Scientist: The target is a bacterial response regulator receiver protein: MDNSQGKILIVEDELIIAKSLARQLEKFMYEVVGIVSTGEKALAKIESDPPDLVLMDIVIAGEMDGIETAQKIQERFQIPVIYLTAYSDEETLKRVQESGSYGYILKPYKQREVHAAIMMALSRDQTFIHPEETE
The starting nanobody, numbered sequentially along its chain, is: QVQLQESGGGLVQAGGSLRLSCAASGSVSSIISRGWYRQAPGKQRELVAHSSSSGTTSYADSVKGRFTISRDNAKNTVYLQMNSLKPEDTAVYYCNAGVRITPRFSFAYWGQGTQVTVSS

This is the structural model for those sequences.
């Protein structure tokens, strides 16, 4: 019997927010494999302990933003990414929509919205990577 | 909950044209954006054309001037007109719809894909 609904990586540079989110996810029986603050640390963490899904703040520390980081994650690991974004300007939202991600949640968010987003990303039939000849 | 169905793929000679269609059903009033993506075997999926929530269209550089995204709102269908096709355009083409699930949460739905093969 599987006691975990999935392994989640949180990419968020505001630690109090990230820890609160992690506790909420653990109440839904997710395993939070890490909280990292930069895209570079996210890529390194994924290589060492691959999650089932990444929750990605768009504005993060370091040289890469969350959208750039998510693109690299998709290219190298093909792991779903759900963005967490503040109410943002139209240009930023357009970039998110064009990115081809699994979805996004506007801050401030409620725990049920994050749980729903993860469930939808993890449990649906995927046509995202190799719908007919998955390797 | 939105279902997407692509059609219009097939085999075509280089220089030819195809029009892809993507019909949406279900909660179509919640759709806020539409897009076309493609994936060749062994490659990552890439954006081809997108119509954003603000109505702005955008295209990958490799298809600008050759491909056009358009809609028929009465049929809840988005099209991709592909002209001057090249062998490099060979891929499975997927349509995508961005859907507002709650006021703060939007989610992307994908079709099953339609094969486009361009022979030289």
């Amino acid at each position: 019997m599987d006691n975990s609904q999935g392994k989640i990586l949180i990419v968020e540079d505001e630690l109090i927010i990230a820890k609160s989110l992690a506790r909420q996810l653990e109440k839904f029986m997710y395993e939070v494999v890490g909280i990292v603050s930069t895209g570079e640390k996210a890529l390194a963490k994924i290589e060492s302990d691959p999650p089932d899904l990444v929750l990605m703040d768009i504005v993060i520390a370091g040289e890469m933003d969350g959208i750039e980081t998510a693109q690299k994650i998709q290219e190298r690991f093909q792991i779903p990414v759900i963005y967490l974004t503040a109410y943002s300007d139209e240009e930023t939202l357009k970039r998110v929509q064009e990115s081809g991600s699994y979805g996004y949640i506007l801050k401030p968010y409620k725990q049920r919205e994050v749980h729903a987003a993860i469930m939808m990303a993890l449990s649906r039939d995927q046509t995202f990577i190799h719908p007919e000849e998955t390797e | 909950q939105v279902q997407l169905q692509e059609s219009g793929g097939g085999l075509v000679q280089a220089g030819g044209s195809l029009r892809l269609s993507c019909a949406a059903s279900g909660s179509v009033s919640s759709i806020i954006s539409r897009g076309w993506y493609r994936q060749a075997p062994g490659k990552q999926r890439e954006l081809v054309a997108h119509s954003s929530s603000s109505g702005t269209t955008s295209y990958a550089d490799s298809v600008k001037g050759r491909f056009t995204i358009s809609r028929d709102n009465a049929k809840n269908t988005v099209y991709l007109q592909m002209n001057s096709l090249k062998p490099e355009d060979t891929a499975v083409y997927y349509c995508n719809a961005g859907v507002r699930i709650t006021p703060r949460f939007s989610f992307a739905y994908w079709g099953q894909g339609t094969q486009v093969t361009v022979s030289s």
All structures here, and all verdicts on whether binding rises, falls or holds, are computed rather than measured.

What does valine in place of the binder's Ser106, in CDR3, do?

Colleague: Ser106 lies against the target's Tyr104, hydrogen-bonding through both backbone and side chain. The substitution brings a predicted gain and becomes the current lead. Valine keeps the backbone bond and the ring contact, so a nonpolar side chain probably suits this aromatic surface better than serine's hydroxyl.

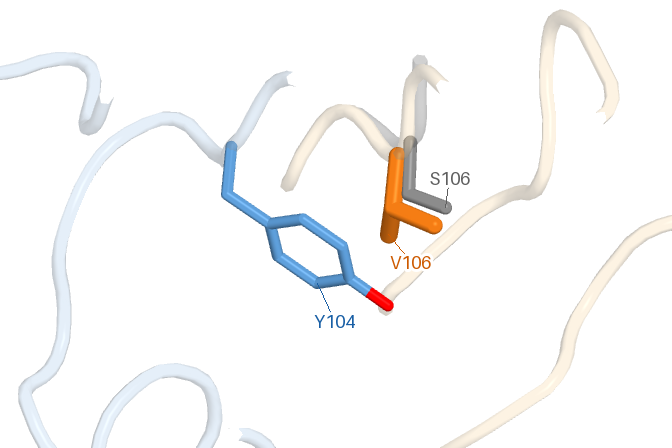
Valine in place of Ser106 beside Tyr104, with the old side chain gray, the new one orange and target residues blue. The close-ups each come from a single predicted structure, whose polar contacts are dashed; a bond that most other predictions lack is treated as absent in the text.

Scientist: What about threonine in place of Val28, asparagine in place of Ser53, serine in place of Thr56 and alanine in place of Val106, together?

Colleague: Val28 in CDR1 and Ser53 in CDR2 have no lasting target contact, Thr56 in CDR2 grazes the target's Lys94, and Val106 meets its Tyr104. This variant is a predicted loss. Ser56 also brushes the target's Glu90, but little else changes, so the contacts don't explain it.

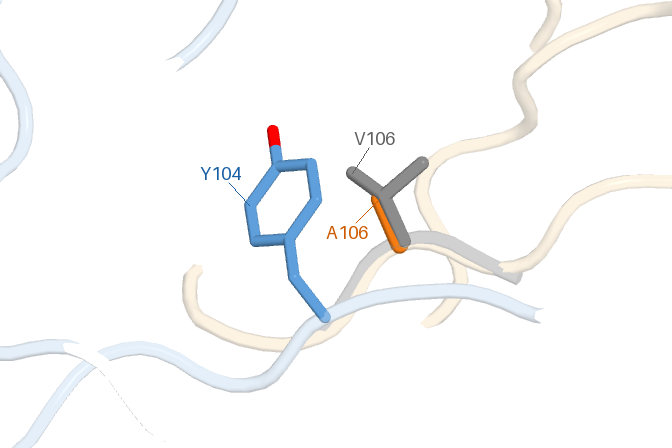
Alanine in place of Val106, with the target's Tyr104.

Scientist: And serine in place of Thr102, in CDR3?

Colleague: Thr102 hydrogen-bonds to the target's Glu113. The result is a predicted loss. Serine keeps that bond, but the binder's framework Tyr37 loses one to the backbone of the target's Glu98. How removing a methyl group would cause that is unclear.

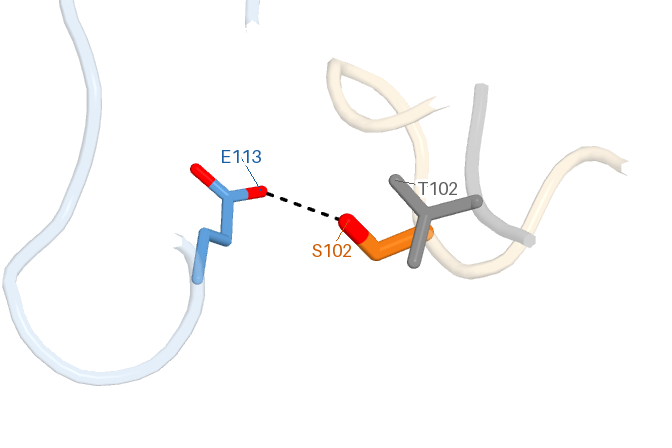
Serine in place of Thr102, with the target's Glu113.

Scientist: What happens with histidine in place of Gly98, also in CDR3?

Colleague: Gly98 makes no regular contact with the target. Histidine gives a predicted gain, and this variant takes over as the current lead. The ring rests against the target's Gln97, while the binder's Phe105 and Trp110 pick up contacts with the target's Ala116 and Phe128. It probably fills space that glycine leaves empty.

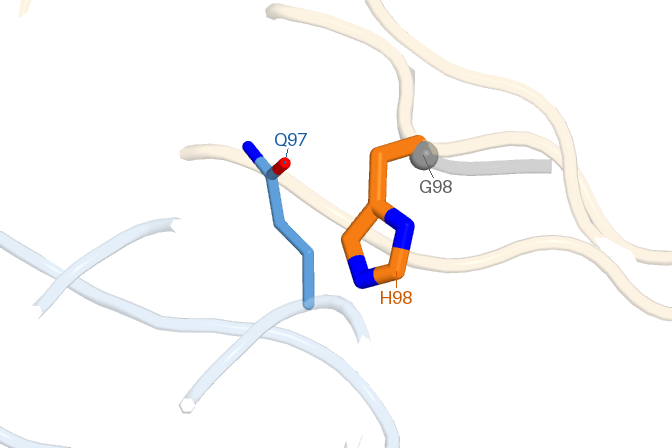
Histidine in place of Gly98, with the target's Gln97.

Scientist: How does alanine in place of Val106 fare alone?

Colleague: Val106 has its backbone bond and side-chain contact with the target's Tyr104. Predicted binding is about unchanged, so valine stays. Alanine preserves both interactions, and the binder's His98 now reaches Tyr104 too. Valine's branching seems dispensable, which suggests this substitution alone may not account for the earlier combined loss.

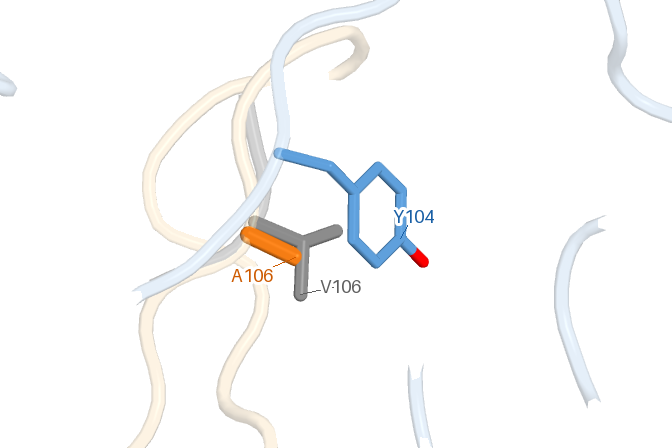
Alanine in place of Val106, next to the target's Tyr104.

Scientist: And methionine in place of Phe107, in CDR3?

Colleague: Phe107 nestles among the target's Ile82, Tyr102, Met120, Ala121 and Arg124. Here there is a predicted loss. Methionine keeps most of those neighbors but misses Ile82, although the binder's Tyr109 gains contact with Arg124. A broad, rigid ring likely fills this largely hydrophobic pocket better than a flexible chain.

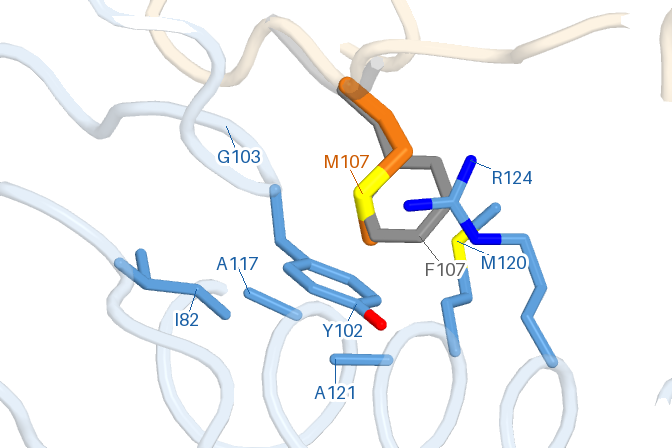
Methionine in place of Phe107, among target residues including Ile82, Tyr102, Met120, Ala121 and Arg124.

Scientist: Suppose we combine tyrosine in place of His98 with leucine in place of each of Thr102, Val106 and Phe107?

Colleague: On the target, His98 touches Gln97, Thr102 bonds to Glu113, Val106 pairs with Tyr104, and Phe107 occupies the pocket. The predicted loss is large, and the binder shifts position. Tyr98 adds hydrogen bonds to the target's Ser101 and Leu106 keeps the backbone pairing, but Leu102 cannot hydrogen-bond to Glu113, and Leu107 retains only the target's Tyr102. The poorly filled pocket is a plausible cause, though the substitutions can't be separated.

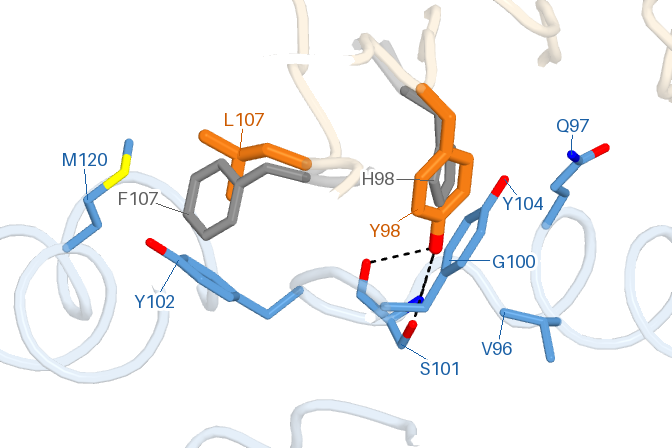
Leucine in place of Phe107 and tyrosine in place of His98, with target residues including Gln97, Ser101, Tyr102, Tyr104 and Met120.

Scientist: What about serine in place of Thr56 by itself?

Colleague: In the current lead, Thr56 has no persistent target contact. The prediction shows essentially no change, and threonine is retained. Serine only skims the target's Lys94, so this position appears peripheral.

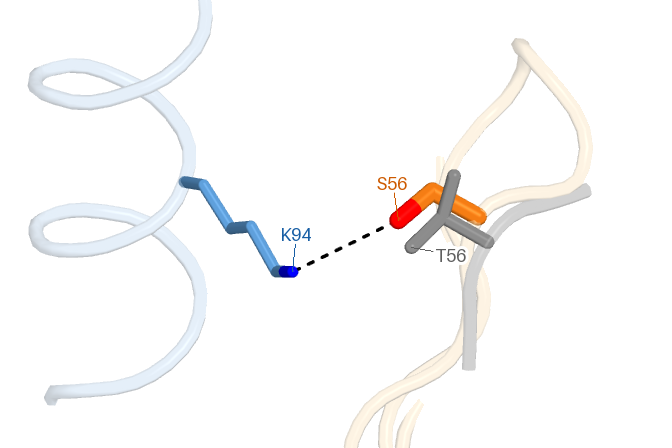
Serine in place of Thr56, with the target's Lys94.

Scientist: Take methionine in place of Ile101, leucine in place of Phe105, glutamine in place of Phe107 and glutamate in place of Ala108, all in CDR3. What follows?

Colleague: Ile101 touches the target's Met120, Phe105 covers its Ile105, Ala116, Ala117 and Met120, and Phe107 fills the pocket. Ala108 forms backbone bonds to the target's Tyr102 and Arg124. A large predicted loss follows. The binder can no longer be placed reliably, so new contacts can't be read. Removing both aromatic rings while adding polar groups probably undermines the hydrophobic center of the interface.

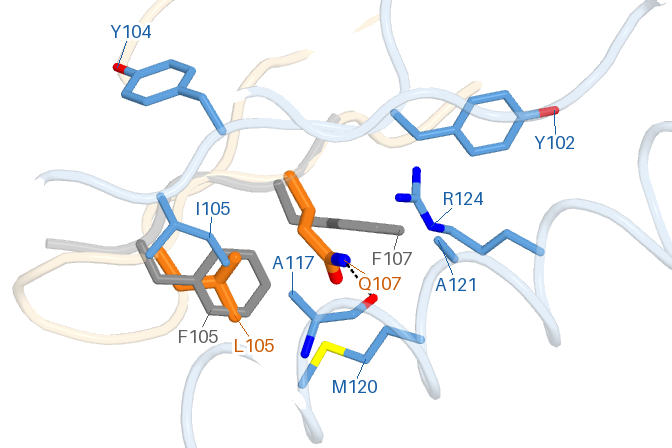
Glutamine in place of Phe107 and leucine in place of Phe105, with target residues including Tyr102, Ile105, Ala117 and Met120.

Scientist: How about histidine in place of Ser52, serine in place of both Thr102 and Arg104, and tyrosine in place of Val106?

Colleague: Ser52, in CDR2, makes no sustained contact. Thr102 bonds to the target's Glu113, and Val106 pairs with its Tyr104. Arg104, in CDR3, touches the target's Leu106 and Glu113 and bonds to the backbone at Leu106 and Pro108. Together they yield a predicted gain, and all are carried into the current lead.

His52 meets the target's Lys94 and hydrogen-bonds to its Glu98, while the binder's His50 and Ser53 gain bonds to Gln97. Ser104 keeps the backbone bonds, adds one to Glu113 and touches the target's Tyr109. Tyr106 spans the target's Tyr104 and Leu106. Broader contact from both loops may explain the gain, but no single substitution can take credit. Ser102, which still bonds to Glu113, was a predicted loss alone.

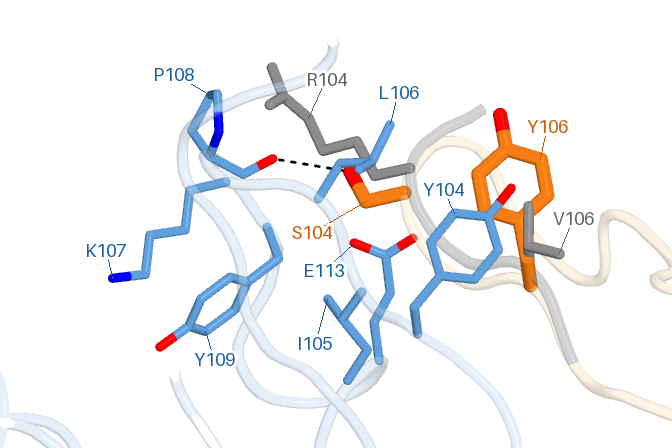
Serine in place of Arg104 and tyrosine in place of Val106, with target residues including Tyr104, Leu106, Pro108, Tyr109 and Glu113.

Scientist: What does glutamate in place of His50, in CDR2, do?

Colleague: His50 sits against the target's Gln97 and Glu98, hydrogen-bonding to the Gln97 backbone. The substitution causes a large predicted loss. Glutamate puts a negative charge beside Glu98, and the binder's His52 loses its hold on Lys94 and Glu98. Repulsion probably compounds the loss of histidine's fit.

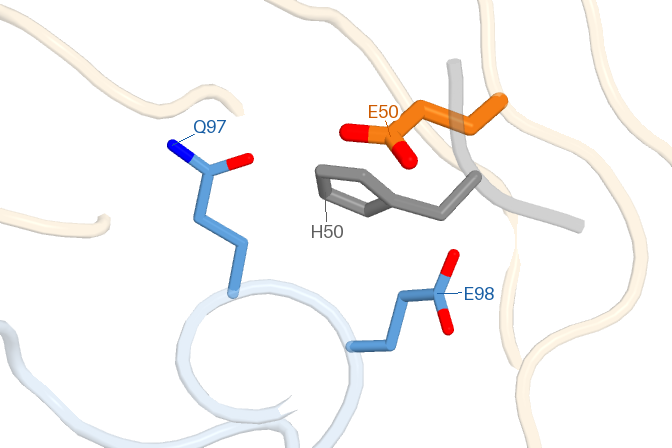
Glutamate in place of His50, with the target's Gln97 and Glu98.

Scientist: And aspartate in place of the binder's Tyr109, in CDR3?

Colleague: That tyrosine only lightly contacts the target's Met120 and Arg124. The variant comes out as a predicted loss. Aspartate forms a salt bridge with Arg124, but the binder's His50 loses its bond to Gln97. Perhaps the charge pair doesn't repay the cost of shedding water, or the ring helps support the loop.

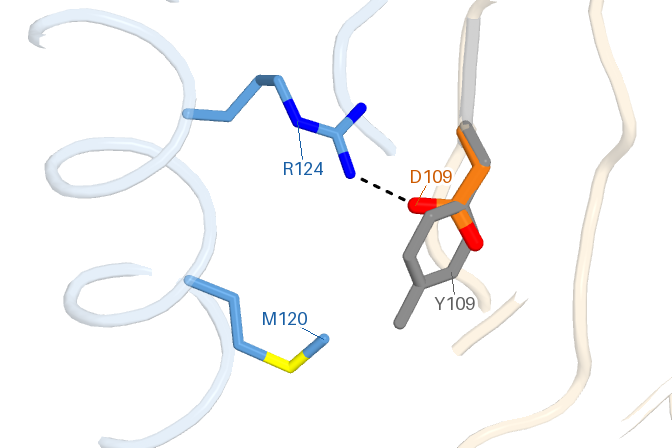
Aspartate in place of Tyr109, with the target's Met120 and Arg124.

Scientist: What about tyrosine in place of Ala108?

Colleague: Ala108 lies against the target's Tyr102, bonded backbone to backbone. Tyrosine produces a large predicted loss. It keeps that bond and also reaches the target's Val96, Gln97, Gly103 and Tyr104, but the binder moves, and its Tyr37 loses the backbone bonds to Gln97 and Glu98. The ring seems too bulky to fit without displacing other contacts.

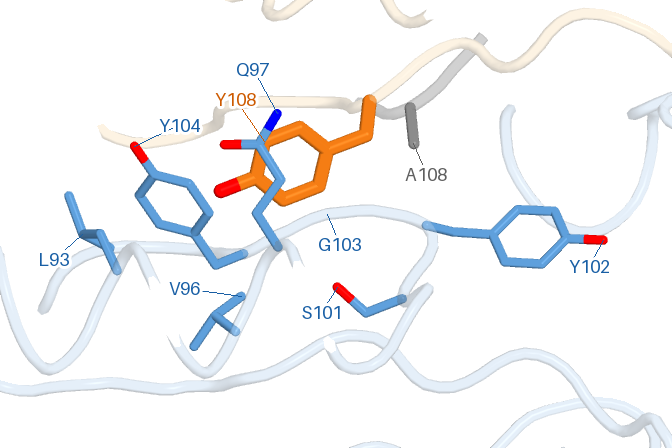
Tyrosine in place of Ala108, with target residues including Val96, Gln97, Tyr102, Gly103 and Tyr104.

Scientist: And asparagine in place of Ser33, serine in place of Phe105, arginine in place of Tyr106 and leucine in place of Tyr109?

Colleague: Ser33, in CDR1, touches the target's Gln97. Phe105 covers the target's Ile105, Ala117 and Met120, Tyr106 spans its Tyr104 and Leu106, and Tyr109 brushes its Met120 and Arg124. This combination shows a large predicted loss, with the binder repositioned. Asn33 bonds to Gln97, but the binder's His50 and Ser53 stop doing so. Ser105 trades hydrophobic contact for a bond to the Glu113 backbone, Arg106 misses Leu106, and Leu109 loses touch with the target. Losing Phe105 may matter most, though it isn't tested alone.

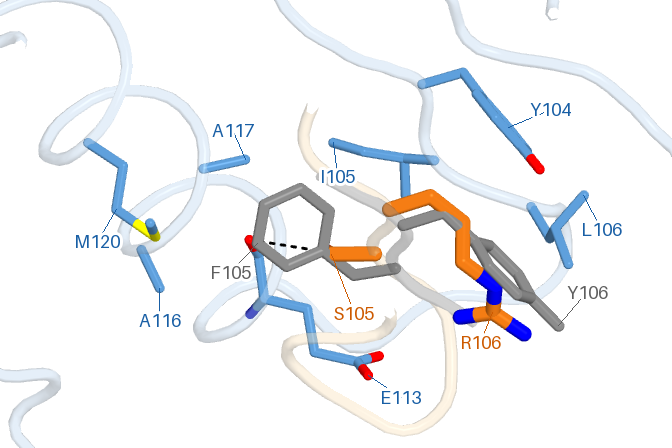
Serine in place of Phe105 and arginine in place of Tyr106, with target residues including Tyr104, Ile105, Leu106, Glu113 and Met120.

Scientist: What happens with lysine in place of His50?

Colleague: His50, again, contacts the target's Gln97 and Glu98 and bonds to the Gln97 backbone. The outcome is a large predicted loss. Lysine touches Gln97 without that bond and forms no salt bridge with Glu98. The binder's Ser53 also loses its bonds to Gln97, and Ser54 its close fit with the target's Glu90. Since either charge fares poorly, histidine's shape and hydrogen bonding are probably what count.

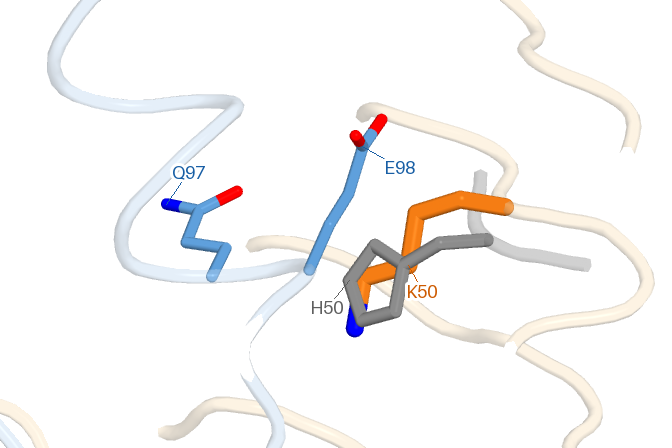
Lysine in place of His50, with the target's Gln97 and Glu98.

Scientist: Which design is best overall?

Colleague: The current lead, a large predicted gain over the start, with a confidently modelled interface. It carries histidine in place of Ser52 and Gly98, serine in place of Thr102 and Arg104, and tyrosine in place of Ser106: QVQLQESGGGLVQAGGSLRLSCAASGSVSSIISRGWYRQAPGKQRELVAHSHSSGTTSYADSVKGRFTISRDNAKNTVYLQMNSLKPEDTAVYYCNAHVRISPSFYFAYWGQGTQVTVSS

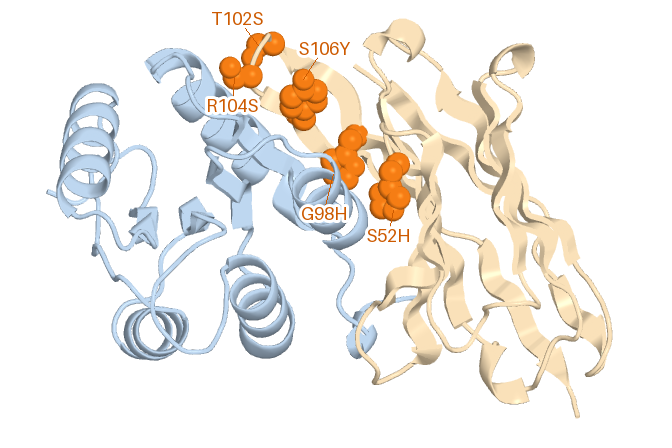
The final complex, with the target pale blue, the binder pale orange and side chains that differ from the start as orange spheres.

Scientist: So what does this target want from a binder?

Colleague: The predictions favor a CDR3 whose positions 104, 106 and 108 pair by backbone with the target's Leu106, Tyr104 and Tyr102. Between them, they favor phenylalanines at 105 and 107 against the hydrophobic surface around the target's Met120, with firmer evidence for 107. Binder position 106 accepts alanine, valine or, in combination, tyrosine, while 108 does better small. A hydroxyl at 102 maintains the bond to the target's Glu113.

Around the target's Gln97 and Glu98, they favor histidines at binder positions 50 and 98, and possibly 52, supported by hydrogen bonds from Tyr37 and Ser53. They argue against either charge at 50, a bulky ring at 108, aspartate at 109, and giving up the phenylalanines, even where a substitution adds a new contact.